# Side-chain replacements in a minibinder against a legume helical protein

The target was a bifunctional inhibitor/plant lipid transfer protein/seed storage helical domain-containing protein from Fabaceae, possibly represented by a single domain.

Target sequence: MKVSYATLSVVLTLVALAETELYVTAVTCNALQLSACASAITSSNPPSSVCCSKLKEQRPCLCQYLKDPNLKKLVNSPNARKVANACGSPFPTC

Starting minibinder sequence: GLSDEQIALAFAARVLRNFKENGQSREESLREVRRFLRAVRGRPSVKRHLRNKFELLAFIYSGDSEEDRRLARLFEESIRLVDAA

This is the structural model for those sequences.
Amino acid sequence: MKVSYATLSVVLTLVALAETELYVTAVTCNALQLSACASAITSSNPPSSVCCSKLKEQRPCLCQYLKDPNLKKLVNSPNARKVANACGSPFPTC
Amino acid sequence: GLSDEQIALAFAARVLRNFKENGQSREESLREVRRFLRAVRGRPSVKRHLRNKFELLAFIYSGDSEEDRRLARLFEESIRLVDAA
């Protein structure tokens, strides 16, 4: 592959593929990002649009959360699944 | 610049790490929460975001272990501090 200034931007992505995966974790996977869903999960309130947006963003992380003994309670709660369905972002199968 | 949500996220994560991982006492953790709430008293959006994060943390750590109850009690009191501020 030839390296040029335009290709350098693409190559930085390719060379930093491991950093890209870390970047997804650093930007995306933090269960506290679901705090906008707290009332819907804890009190059965309808999810807000902010909650639904955050849940869609965090959906790729949910299988990771299910491996954590504390975070799995969040993901496995009956209200959390209802919220995910109401938001159009049903939980993935892990 | 950091958004109000990002400021609240960073602080909530610090409280969790210091109390859970770094041996900070309950009293010192609550003192830090009170100090932060004074610093952001003119920023109700930060307080609202922080309250939501403490509420979720209290739910996450609502398990039966002694450690979980210790964590949940900290975040429940922290919610009361946010509400009183």

All structures and binding outcomes described here were computed predictions, not measurements.

(1) The affinity of the A12V, Y61S, D68T mutant was predicted to sink below that of the starting binder, which remained the working design. Binder residue Y61 had rested against target N70, D68 had hydrogen-bonded to the same asparagine, and A12 had grazed target L32. The mutant could not be placed reliably on the target. Loss of support around N70 was a plausible cause, although the three replacements could not be judged separately.

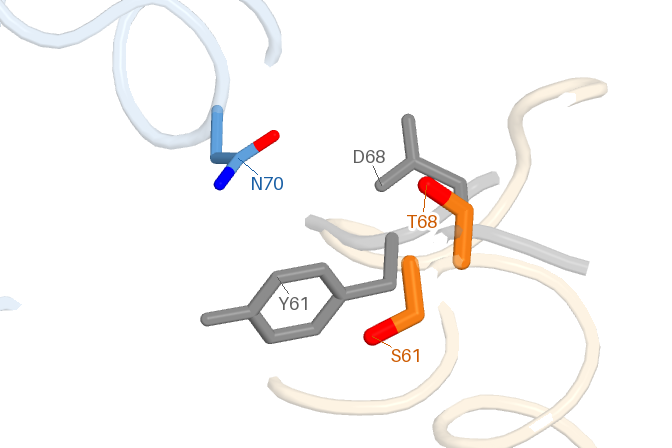
Binder replacements D68T and Y61S beside target N70, with old side chains in gray, new ones in orange and the target in blue. Throughout, dashed lines are the polar contacts of just the one model drawn; only those that persist from model to model count as bonds in the text.

(2) Binding was next modelled for E5D, L9A and L56R together, and the result was a loss relative to the working design. L56, on binder helix 3, had sat among target L32, L34, S35 and A38. On helix 1, L9 had leaned on target L32, and E5 had just reached target Q33. No dependable complex emerged. A charged arginine would probably be costly to bury in the largely nonpolar site of L56, though the two shortened side chains may also have contributed.

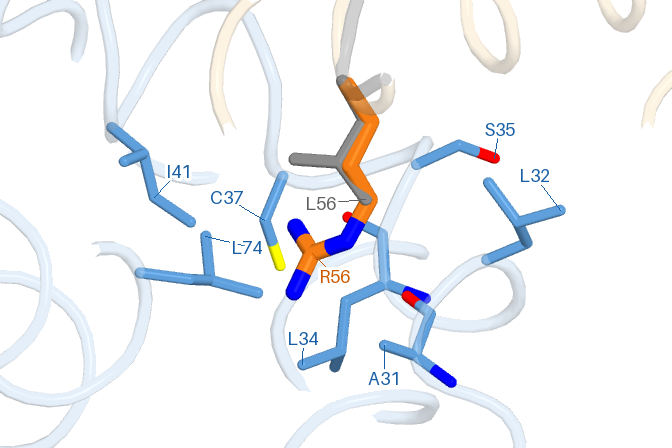
Binder L56R, overlaid on the earlier pose, among target A31, L32, L34, S35 and L74.

(3) The combination of E5A, E55R and L57F likely disfavored complex formation compared with the working design. On binder helix 3, E55 had lain against target A38 and hydrogen-bonded to T42, while L57 had contacted target L32. Binder E5 had been marginal to the interface. The mutant's position was uncertain, so the charge reversal at 55 and the extra bulk at 57 remained only candidate explanations.

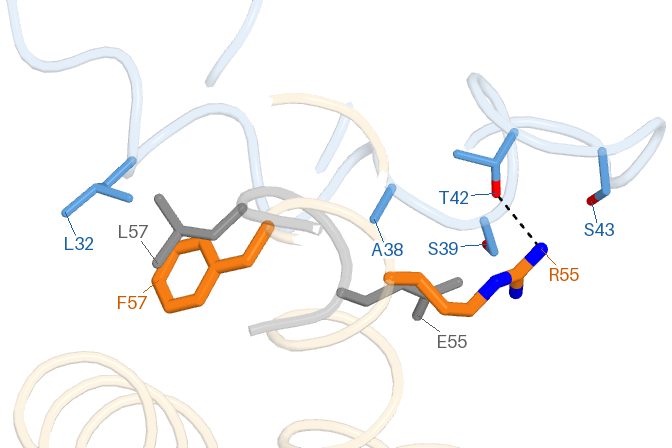
Binder E55R and L57F with target L32, A38, S39 and T42.

(4) If tested, I60A would be expected to come out behind the working design. The isoleucine, on binder helix 3, had fitted against target N70 and L71, and with alanine there the prediction found no convincing arrangement. Because alanine retains only a methyl group, this single replacement suggested that the site needed a larger nonpolar side chain to fill it.

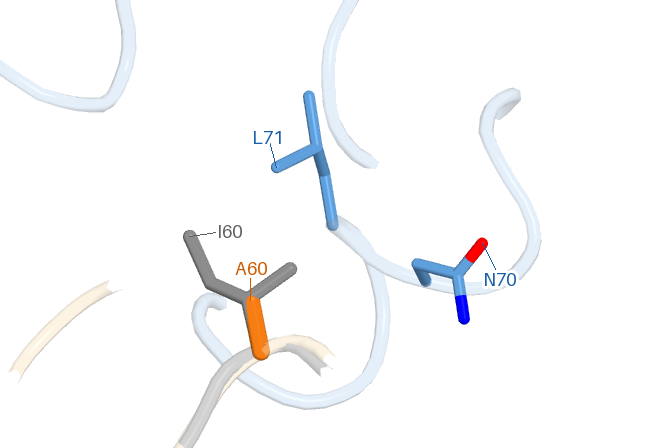
Binder I60A, overlaid on the earlier pose, beside target N70 and L71.

(5) The S62L mutant registered a predicted regression from the working design. S62, in the binder loop after helix 3, had made hydrogen bonds with target K73, including one involving backbone. The leucine mutant had no well-defined binding mode. Leucine lacks a hydroxyl and takes up more room, so it may have both removed a polar contact and disturbed the loop.

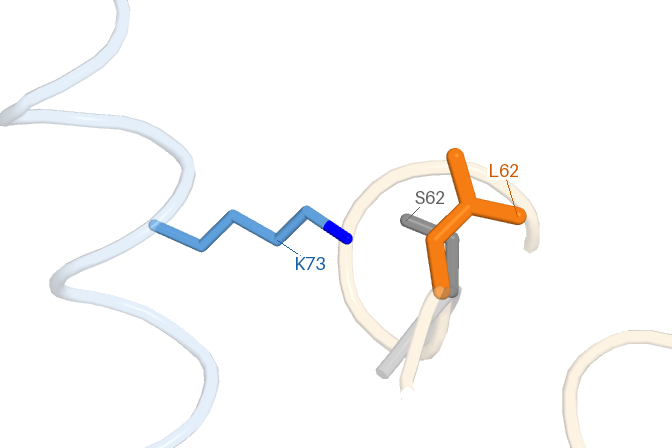
Binder S62L, overlaid on the earlier pose, beside target K73.

(6) According to the model, Y61Q likely diminished binding relative to the working design. The tyrosine, at the end of binder helix 3, had lain against target N70, and its replacement left the docking unresolved. Although glutamine can in principle hydrogen-bond to asparagine, a flexible amide was apparently a poor substitute for the broad, rigid surface of the ring.

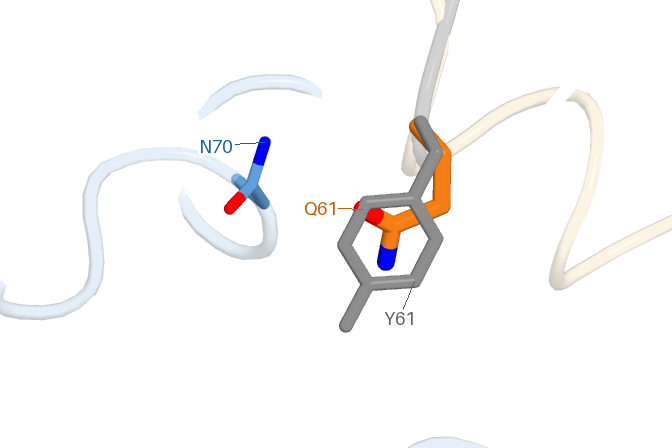
Binder Y61Q, overlaid on the earlier pose, beside target N70.

(7) The affinity of the D68N mutant was predicted to rise above that of the working design, and the replacement was carried forward. This residue on binder helix 4 hydrogen-bonded to target N70 both before and after, so the contacts alone did not explain the gain. Asparagine keeps the reach of aspartate, but it is neutral and can donate as well as accept hydrogen bonds. It may therefore have made the contact at a lower cost in shedding water.

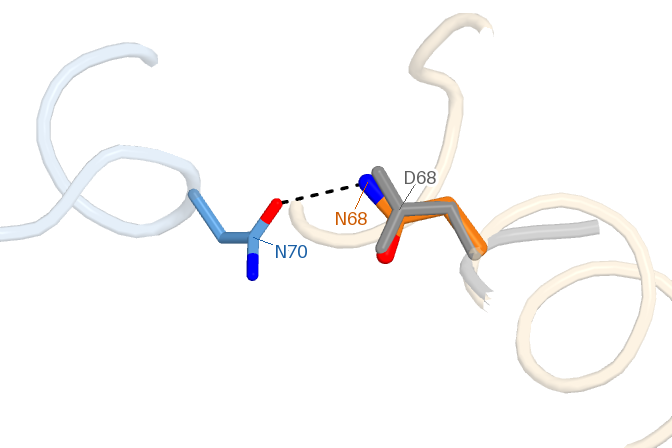
Binder D68N beside target N70.

(8) When binding was computed for N68Q, the result was a loss relative to the new working design. The glutamine still hydrogen-bonded to target N70, but the binder sat differently on the target. Its additional methylene may have preserved the bond at the expense of the fit elsewhere, which would mean that length mattered here as well as the amide group.

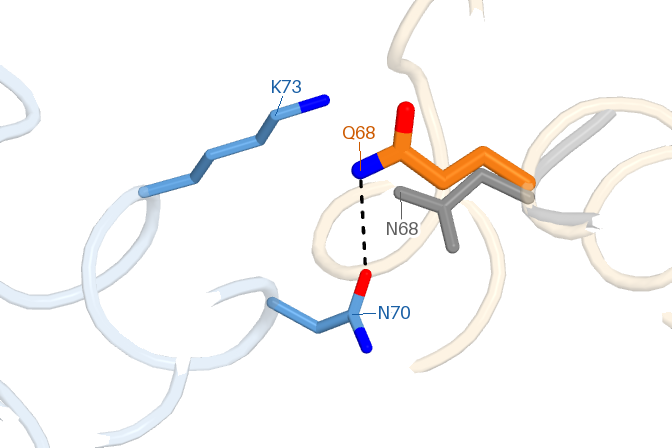
Binder N68Q near target N70 and K73, with the earlier binder overlaid on the new pose.

(9) A13Y likely left complex formation about as favorable as in the working design, and it was not retained. The alanine on binder helix 1 had only brushed target L32. The tyrosine lay against target N30 and L32 and hydrogen-bonded to N30, with an accompanying change in pose. These added contacts brought no clear predicted benefit, perhaps because the repositioning offset them.

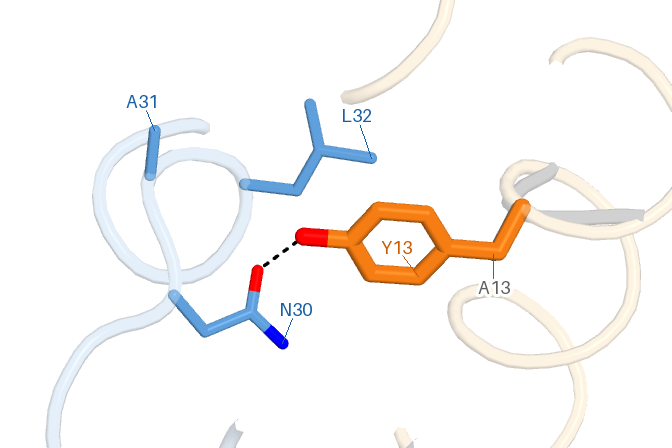
Binder A13Y near target N30, A31 and L32, with the earlier binder overlaid on the new pose.

(10) In a test, the N52F, L56V, F59Q mutant would be expected to fall far behind the working design. All three positions lay on binder helix 3. N52 had contacted target S35; L56 had nestled among target L34, S35, A38 and L74; and F59 had covered target I41, T42, K73 and L74. No trustworthy placement was found. Shortening the leucine and exchanging the aromatic ring for an amide probably stripped much of the hydrophobic center from the interface, though no one replacement could be blamed.

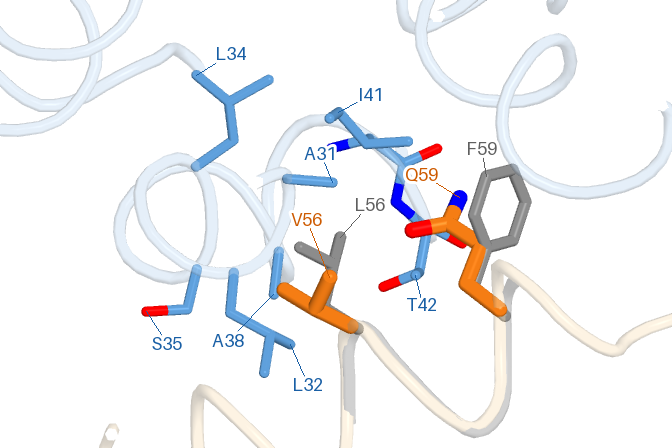
Binder L56V and F59Q, overlaid on the earlier pose, with target L34, S35, A38, I41 and T42.

(11) The L9N, N52Q, E55L mutant registered a large predicted improvement and became the working design. Binder L55 lay against target A38 and T42, giving up the glutamate's hydrogen bond to T42. Q52 kept the contact with target S35, while N9 only skimmed target N30, L32 and Q33, where leucine had pressed on L32. Binder K53 also gained a hydrogen bond to the backbone of target L32. Leucine plausibly suited the methyl groups of alanine and threonine better than a carboxylate had, but its contribution was not isolated.

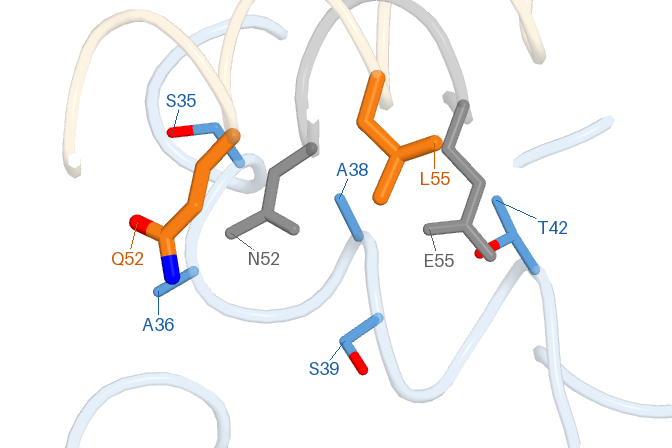
Binder E55L and N52Q with target S35, A36, A38, S39 and T42.

(12) The model indicated that A13L, L55S and L56F together likely diminished binding greatly compared with this working design. The binder could no longer be positioned with confidence. Serine at 55 would offer little nonpolar surface to target A38 and T42, and phenylalanine at 56 might crowd the site formed by target L34, S35, A38 and L74. Binder A13 had made only slight contact with target L32, and the effect of enlarging it could not be separated from the rest.

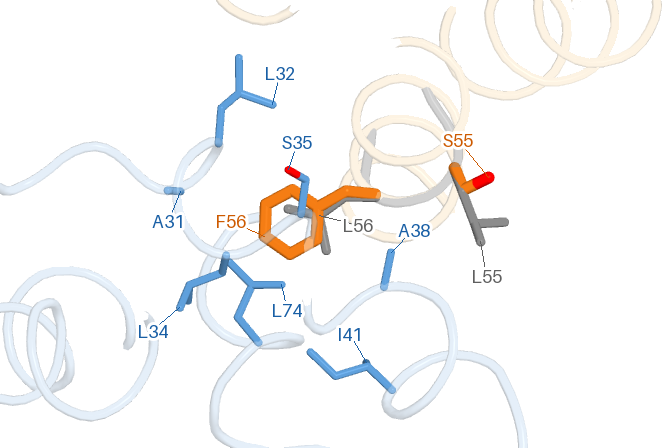
Binder L56F and L55S, overlaid on the earlier pose, with target L34, S35, A38, I41 and L74.

(13) K53W was predicted to disfavor complex formation strongly relative to the working design. The lysine on binder helix 3 had rested on target S35 and hydrogen-bonded both to it and to the backbone of L32. With tryptophan, no credible complex was obtained. The bulky, rigid indole may simply have found no room so close to the target helix.

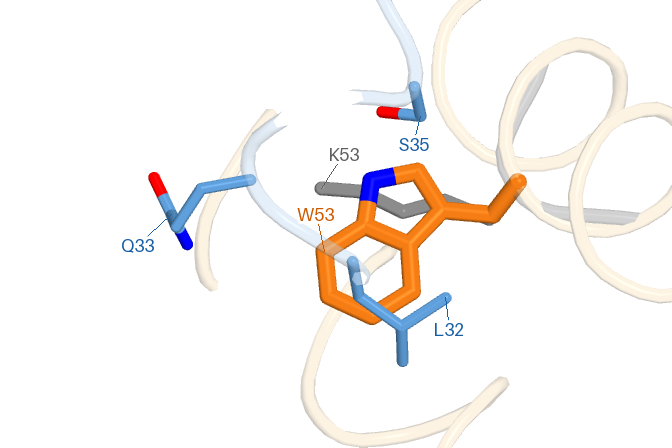
Binder K53W, overlaid on the earlier pose, beside target L32, Q33 and S35.

(14) Were L56K, S62Q and N68L tested together, they would be expected to trail the working design by a wide margin. The new contacts could not be established. Lysine brought a charge to the position that had faced target L34, S35, A38 and L74, as arginine had in the second mutant. Glutamine lengthened the side chain that had bonded to target K73, and the leucine side chain could not hydrogen-bond to target N70. Any of these changes could have contributed.

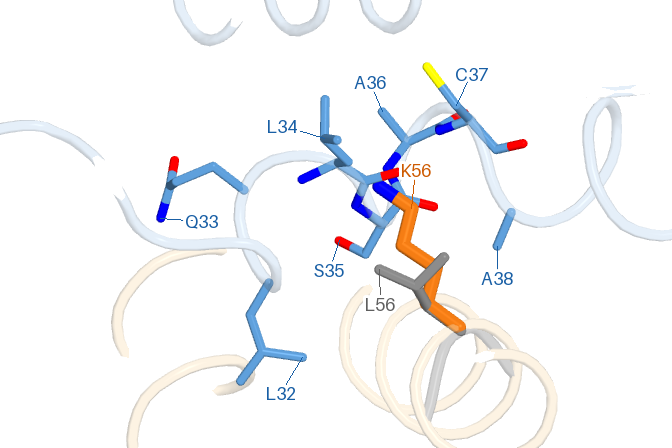
Binder L56K, overlaid on the earlier pose, among target L32, L34, S35 and A38.

(15) The Q52D, L56W, G63W mutant marked a large predicted regression from the working design. Binder W56 kept the leucine's partners, added target L32 and hydrogen-bonded to the backbone of target A31. In the binder loop, W63 lay against target N70 and K73, where glycine had scarcely reached K73. However, the binder moved: D52 had no stable contact in place of that with target S35, L55 left target A38 and T42, and F59 lost target K73. The tryptophans seemed to have gained their contacts by displacing helix 3, although the aspartate might also have played a part.

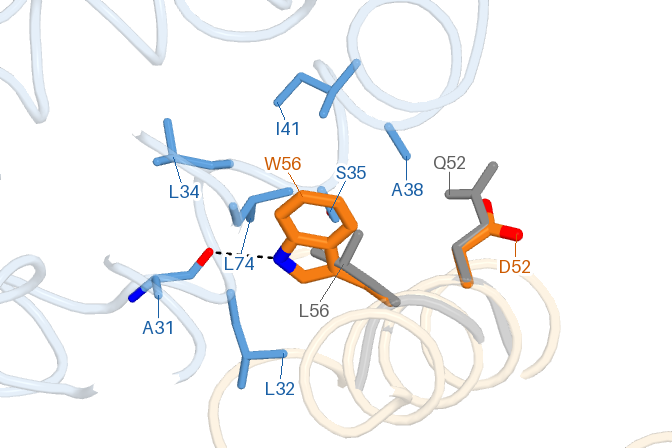
Binder L56W and Q52D near target A31, L32, L34, S35, A38 and L74, with the earlier binder overlaid on the new pose.

(16) By the model's account, Q52S likely had no appreciable effect on binding, and the working design kept its glutamine. Both side chains contacted target S35 from binder helix 3. Their near equivalence suggested that this position tolerated neutral polar residues of different lengths.

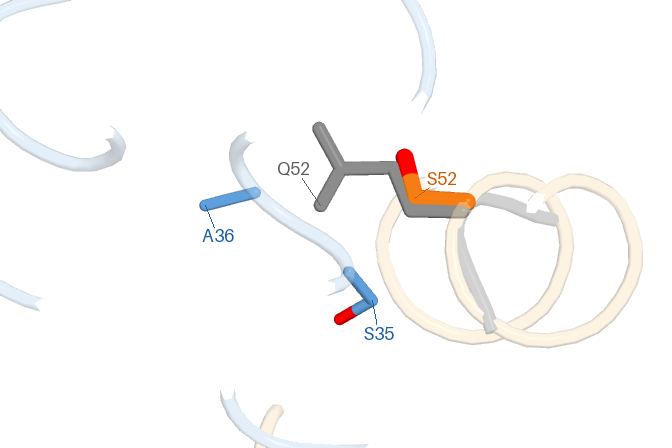
Binder Q52S beside target S35 and A36.

(17) The predicted affinity of the K53A mutant rose above that of the working design, and the replacement was kept. Alanine gave up the lysine's hydrogen bonds and made only glancing contact with target L32 and S35. The binder resettled, however, and helix 1 became more engaged: E5 formed a salt bridge with target K54, and N9 hydrogen-bonded to target S35 and the backbone of L32. Binder N9 thus took over the lysine's partners. Together with K53W, this suggested that a small residue at 53 left room for helix 1 to approach.

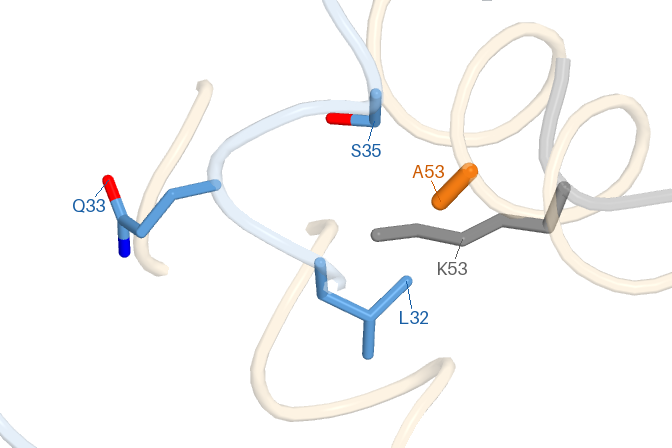
Binder K53A beside target L32, Q33 and S35.

The best design overall carried L9N, N52Q, K53A, E55L and D68N. Its interface was modelled with confidence, and it was predicted to bind far better than the starting binder.

Final minibinder sequence: GLSDEQIANAFAARVLRNFKENGQSREESLREVRRFLRAVRGRPSVKRHLRQAFLLLAFIYSGDSEENRRLARLFEESIRLVDAA

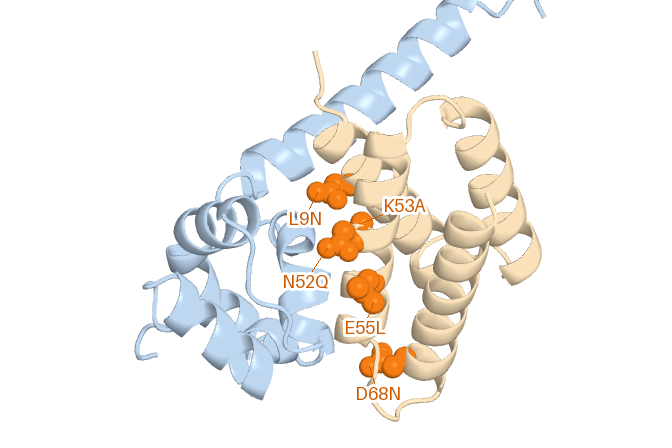
The whole final complex, with the target in pale blue, the binder in pale orange and the side chains that differ from the start as orange spheres.

The predictions favored an interface carried by a nonpolar face of binder helix 3. L55 lay on target A38 and T42; L56 on target L34, S35, A38 and L74; L57 on target L32; F59 on target I41, T42, K73 and L74; I60 on target N70, L71 and L74; and Y61 on target N70. Single replacements supported a sizeable aliphatic residue at 60 and a ring at 61, whereas the evidence for the three leucines and the phenylalanine came from combined changes. Around this face, short, neutral polar side chains were preferred: S62 for target K73, N68 for target N70 and, with a small residue at 53, N9 for target S35 and the L32 backbone. Binder E5 supplied an acidic partner for target K54, and position 52 accepted either glutamine or serine.

The predictions argued against a bulky ring at binder position 53, leucine at 62 and a longer amide at 68. Every mutant that replaced L56, whether with a charged, smaller or aromatic residue, also fared worse, although each carried other changes. Added contacts were not enough in themselves, and the favored designs were those that kept the nonpolar face of helix 3 seated on the target.